# Mutating a minibinder against a YARHG domain-containing protein

The target is a YARHG domain-containing protein from Methylobacterium, or possibly one domain of it.

Target sequence: MRAALYALILVAGPTGVMADDCAEAWYQRNLIYKQAGYCFSTPRAIRTFGNADCRYDAMDRVPLSRQEQATVADLQAFERAHACPR

Starting binder sequence: NIIVKILQTLLSIVETLVPIAEEIEKEVNSNPEASKEEKKAVTKTKEALRAARFALKLALRKQ

Every structure and binding outcome here comes from computational prediction, not measurement.

## 1. E47F and R50I

Is E47F with R50I a predicted upgrade over the starting sequence for binding?

No, it is a predicted downgrade, and both mutations are dropped. They replace charged residues on the binder's second helix with hydrophobic ones. Neither sequence can be placed reliably on the target, so contacts cannot explain the difference.

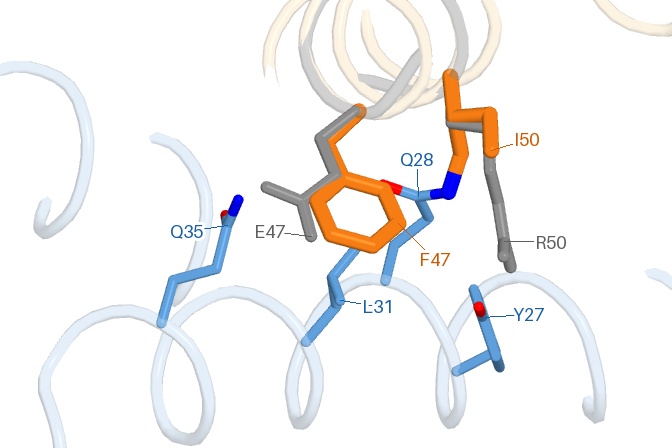
E47F and R50I near target Tyr27, Gln28, Leu31 and Gln35, with old side chains gray, new ones orange and target residues blue. These views use one predicted model apiece and draw its polar contacts as dashes; the text counts only contacts that most of the models share.

## 2. F54Y

Does predicted binding rise after F54Y?

No, it is predicted to fall, so the binder keeps Phe54. The mutation adds a hydroxyl to a ring on the second helix, but with no dependable docking before or after, the cause is unclear.

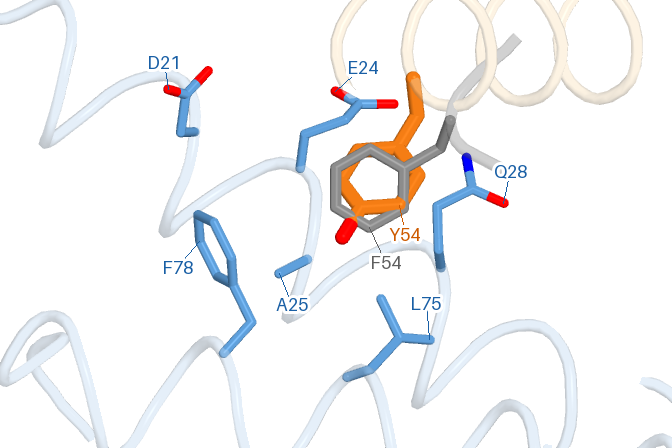
F54Y beside target Asp21, Glu24, Ala25, Gln28, Leu75 and Phe78.

## 3. E47H and L58Q

For predicted binding, is the variant with E47H and L58Q an upgrade or a downgrade?

An upgrade, and it becomes the parent sequence for further mutation. The binder now takes a defined position: its His47 hydrogen-bonds to target Tyr27 and rests against Tyr27 and Leu31, while its Gln58 lies against target Phe78. Removing a glutamate may suit this acidic site, but neither mutation can be credited alone.

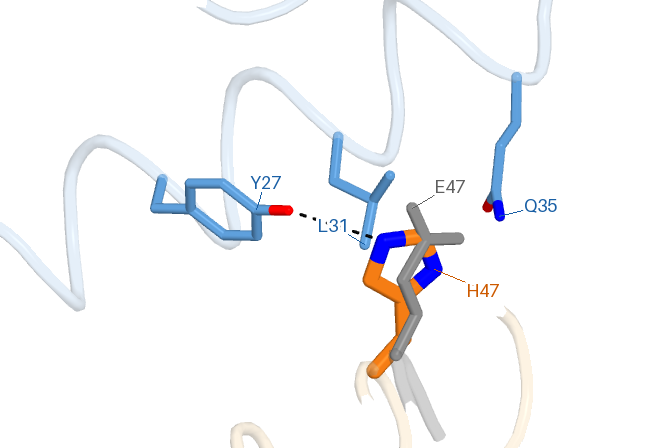
E47H beside target Tyr27, Leu31 and Gln35.

## 4. A51Y

What does A51Y do to the modelled interaction with the target?

It tightens the modelled interaction greatly and joins the parent sequence. On the binder's second helix, Ala51 only grazes target Gln28, whereas Tyr51 presses against both Gln28 and Thr71. A backbone hydrogen bond also appears between binder His47 and target Gln28. The large ring probably fills space that a methyl group leaves empty.

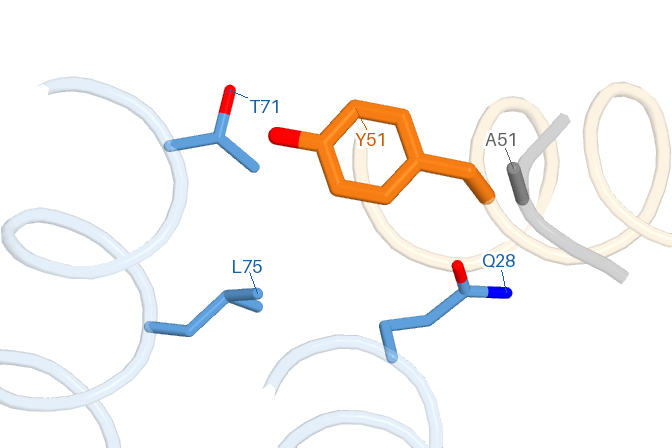
A51Y beside target Gln28, Thr71 and Leu75.

## 5. L10M

Is L10M an upgrade over the parent sequence for computed binding?

No, it is a sideways move, and the binder keeps Leu10. This first-helix position makes no lasting contact with the target as either residue, which may be why exchanging similar hydrophobic side chains matters little.

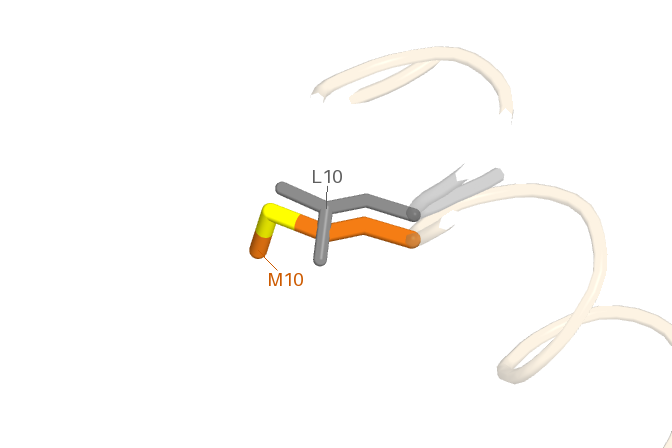
L10M, with no target residue close enough to draw.

## 6. E15V and A55L

Is binding expected to rise after E15V and A55L?

Yes, it is expected to rise, and both mutations are carried forward. The contacts do not explain why. Neither binder position engages the target steadily before or after, and binder Tyr51 even loses touch with target Thr71. The new hydrophobic side chains, one on each helix, might instead affect the binder's own packing.

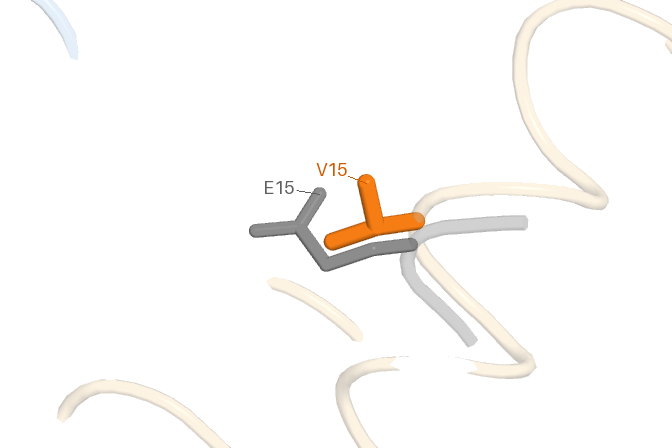
E15V, with no target residue in drawing range.

## 7. R50M

For modelled binding, is the R50M variant an upgrade or a downgrade?

A large downgrade, so Arg50 stays on the binder's second helix. It lies along target Glu24 and Tyr27 and forms a salt bridge with Glu24, while Met50 keeps only the Tyr27 contact. The backbone hydrogen bond between binder His47 and target Gln28 also goes, although binder Tyr51 regains target Thr71. Methionine offers length without charge, which suggests that the charge matters here.

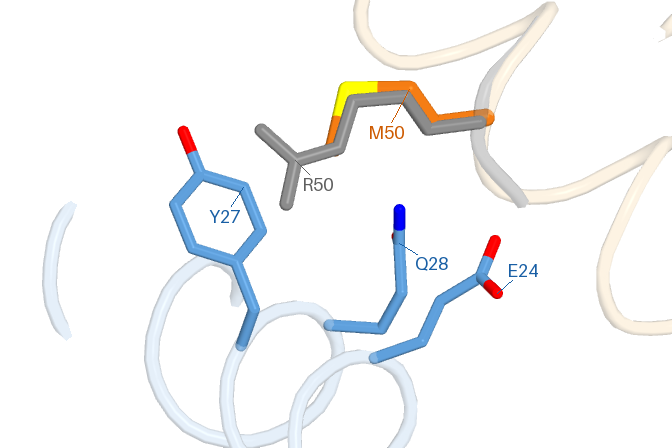
R50M beside target Glu24, Tyr27 and Gln28.

## 8. R50H, R53M, F54D and K57T

What do R50H, R53M, F54D and K57T do to the predicted interaction?

They loosen it severely and are discarded. In the parent sequence, Arg50 and Arg53 form salt bridges with target Glu24, and Lys57 with target Asp20 and Asp21. Binder Phe54 nestles among target Asp21, Glu24, Ala25, Leu75 and Phe78. The variant has no reliable placement, plausibly because it removes positive charges and puts a carboxylate where a hydrophobic ring fits.

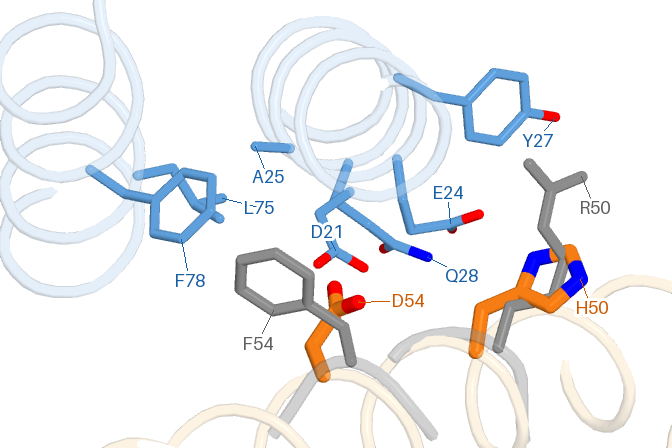
F54D and R50H near target Asp21, Glu24, Tyr27, Leu75 and Phe78.

## 9. H47V, R50H and K57N

Is the combination of H47V, R50H and K57N a predicted upgrade for binding?

No, it is a steep predicted downgrade, and the parent sequence stands. The variant no longer docks convincingly. At binder position 47, valine cannot reproduce histidine's side-chain hydrogen bond to target Tyr27. Binder His50 and Asn57, mostly or wholly uncharged, are poor salt-bridge partners for target Glu24, Asp20 and Asp21. Any of these losses could contribute.

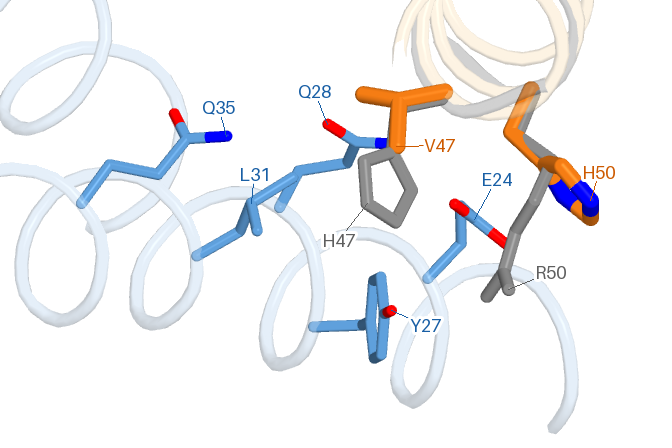
H47V and R50H near target Glu24, Tyr27, Gln28 and Leu31.

## 10. A21V, K26E, K36E and Y51T

Does computed binding rise after A21V, K26E, K36E and Y51T?

No, it falls sharply in the prediction, and the variant is set aside. Its position on the target becomes uncertain. Of the binder residues replaced, only Tyr51 has a steady partner, target Gln28, making Y51T the likeliest cause. Threonine is short and its branching suits helices poorly, though its effect is not isolated here.

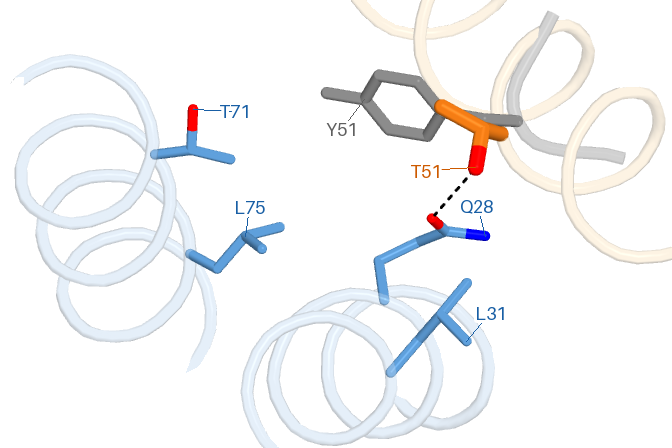
Y51T beside target Gln28, Leu31, Thr71 and Leu75.

## 11. K57R

For expected binding, is the K57R variant an upgrade or a downgrade?

Neither; it is a sideways move and is not adopted. Binder Lys57 forms salt bridges with target Asp20 and Asp21, whereas Arg57 pairs only with Asp21. Binder Gln58 meanwhile gains a hydrogen bond to target Asp21. With the positive charge preserved, these changes seem to balance.

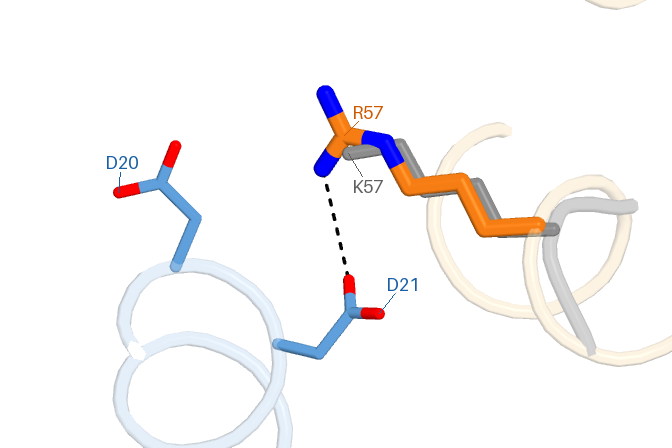
K57R beside target Asp20 and Asp21.

## 12. R50N, Y51H and F54V

What do R50N, Y51H and F54V do to the computed interaction?

They loosen it drastically, so the parent sequence is unchanged. No trustworthy docking remains. The binder gives up the charge that pairs Arg50 with target Glu24, shrinks the Tyr51 ring that meets target Gln28, and loses the Phe54 ring that reaches target Leu75 and Phe78. Together, the smaller side chains probably cover this surface poorly.

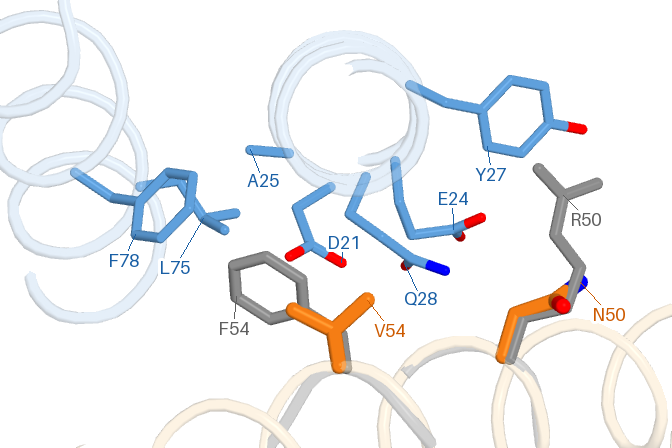
F54V and R50N near target Glu24, Ala25, Tyr27, Leu75 and Phe78.

## 13. K26E

Is K26E alone an upgrade over the parent sequence for predicted binding?

No, it is a sideways move, and the binder retains Lys26. This first-helix position has no steady target partner with either charge, though binder Tyr51 regains contact with target Thr71. The result suggests that K26E by itself does not account for variant 10.

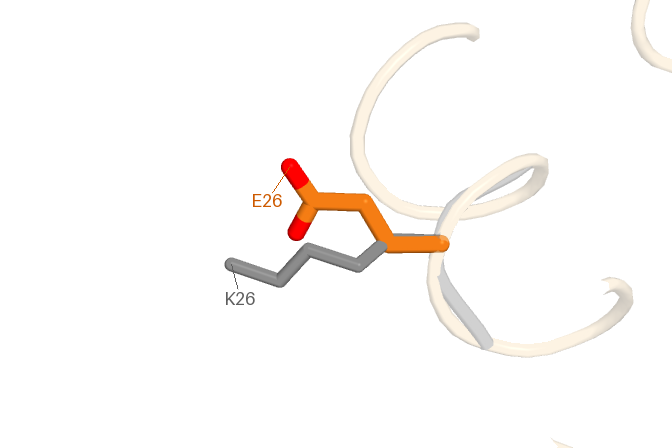
K26E, with no target residue near enough to show.

## 14. A21V, P32E, K36E and K57R

Does modelled binding rise after A21V, P32E, K36E and K57R?

Yes, it rises in the model, and all four enter the parent sequence. Binder positions 21 (first helix), 32 (loop) and 36 (second helix) make no persistent target contact before or after. Binder Arg57 again keeps the salt bridge to target Asp21 and drops the one to Asp20. Since K57R alone is neutral, the other mutations presumably contribute, in a way the contacts do not reveal.

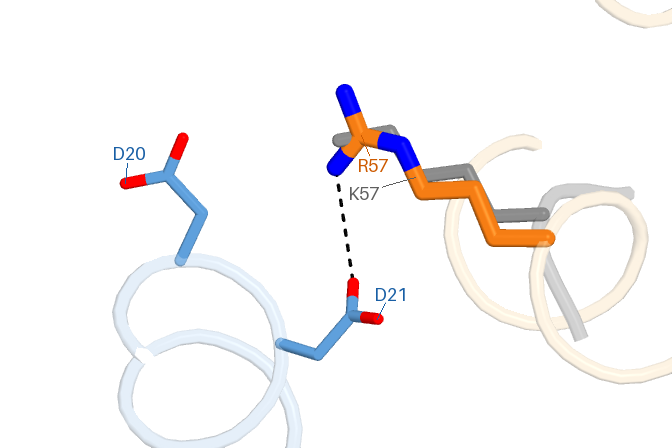
K57R with target Asp20 and Asp21.

## 15. K26E, T43P, Y51T and F54Y

For computed binding, is the variant with K26E, T43P, Y51T and F54Y an upgrade or a downgrade?

A major downgrade, and it is rejected. The binder loses its defined placement. Its Lys26 and Thr43 have no steady contacts to give up, but proline may distort the second helix. Y51T removes the ring against target Gln28, and F54Y adds a hydroxyl to the ring against hydrophobic target Leu75 and Phe78. Both appear in earlier unfavorable variants, but their shares here cannot be separated.

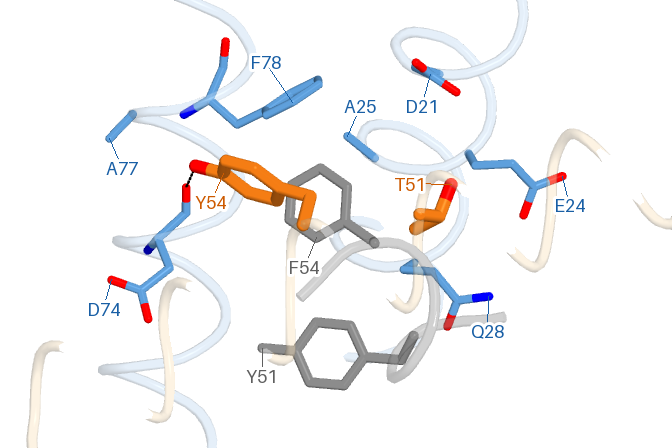
F54Y and Y51T near target Asp21, Glu24, Gln28 and Phe78.

## 16. T45I

What is T45I expected to do to the interaction?

Nothing notable; the predicted interaction holds, and the binder keeps Thr45. Although position 45 is on the second helix, neither threonine nor isoleucine engages the target consistently, so the added hydrophobic surface apparently goes unused.

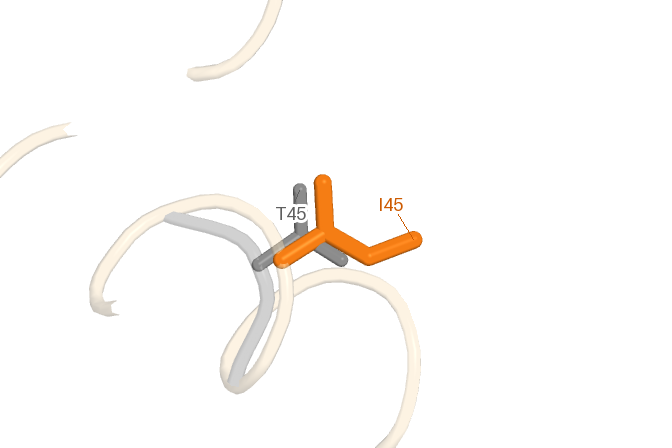
T45I, with no target residue close enough to appear.

## 17. R50H, F54L and R57V

Is the combination of R50H, F54L and R57V an upgrade for modelled binding?

No, it is a large downgrade, and none is kept. The variant cannot be positioned with confidence. It lacks the binder arginines that pair with target Glu24 and Asp21. Leucine keeps binder position 54 hydrophobic but may not match a flat ring against target Leu75 and Phe78, though the simultaneous charge losses leave that open.

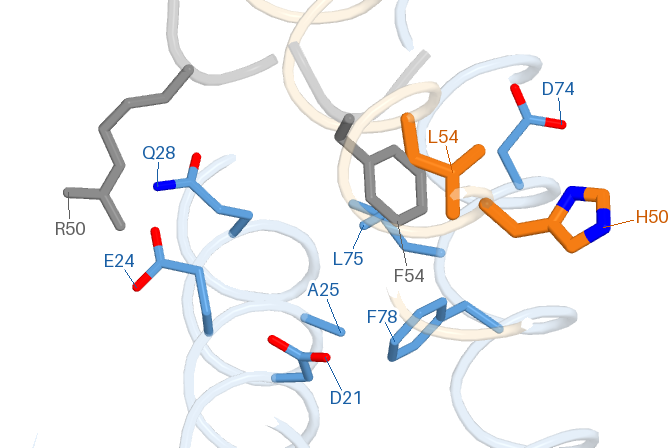
F54L and R50H near target Asp21, Glu24, Leu75 and Phe78.

## 18. K5I, E23K and T43N

What do K5I, E23K and T43N do to the predicted interaction?

They tighten it, and all three are kept. Binder Thr43 has no steady partner, but Asn43 hydrogen-bonds to target Tyr27, perhaps because its amide reaches farther than threonine's hydroxyl. Positions 5 and 23 on the binder's first helix remain without regular target contact. The new bond is a plausible cause, but no variant isolates it.

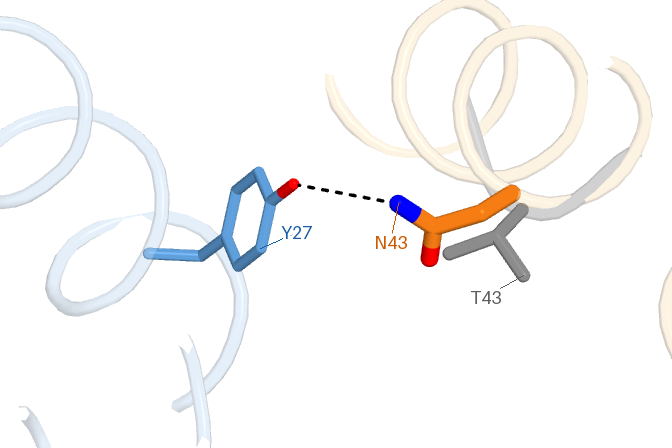
T43N beside target Tyr27.

## What this target wants from a binder

Variant 18 is the best overall, with a confidently modelled interface and far better predicted binding than the start.

Final binder sequence: NIIVIILQTLLSIVVTLVPIVEKIEKEVNSNEEASEEEKKAVNKTKHALRYARFLLRQALRKQ

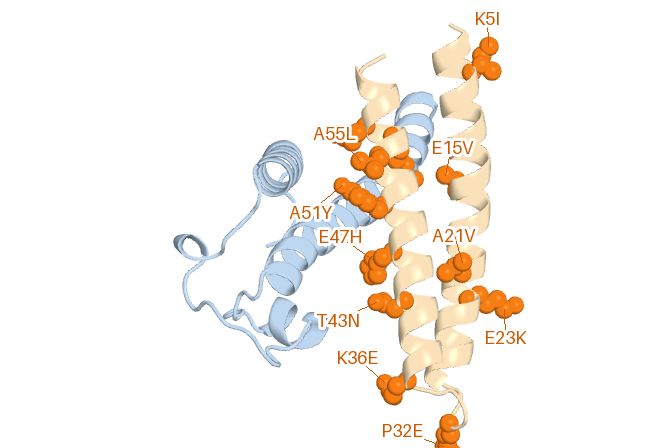
The whole final complex, with the target pale blue, the binder pale orange and side chains that differ from the start as orange spheres.

The predictions favor an interface carried by the binder's second helix, with long, positively charged side chains facing the target's acidic patch. In the final model, binder Arg50 forms a salt bridge with target Glu24 and hydrogen-bonds to the backbone of target Asp20. Binder Arg53 pairs with target Asp20, and binder Arg57 and Arg61 with target Asp21; Arg57 also touches target Val17. Lysine serves about as well at position 57.

They also favor aromatic rings in the middle: binder Tyr51 against target Gln28, and binder Phe54 against target Asp21, Ala25, Leu75 and Phe78. Polar residues complete the edges. Binder Asn43 hydrogen-bonds to target Tyr27, binder His47 rests on that ring and now hydrogen-bonds to target Glu24, and binder Gln58 meets target Phe78.

Single mutations give the clearest support to binder Arg50 and Tyr51. The predictions argue against removing the charge at position 50 or adding a hydroxyl at 54. Less directly, from combined mutations, they argue against shrinking the rings at 51 and 54, neutralizing position 57, or putting proline in the binding helix.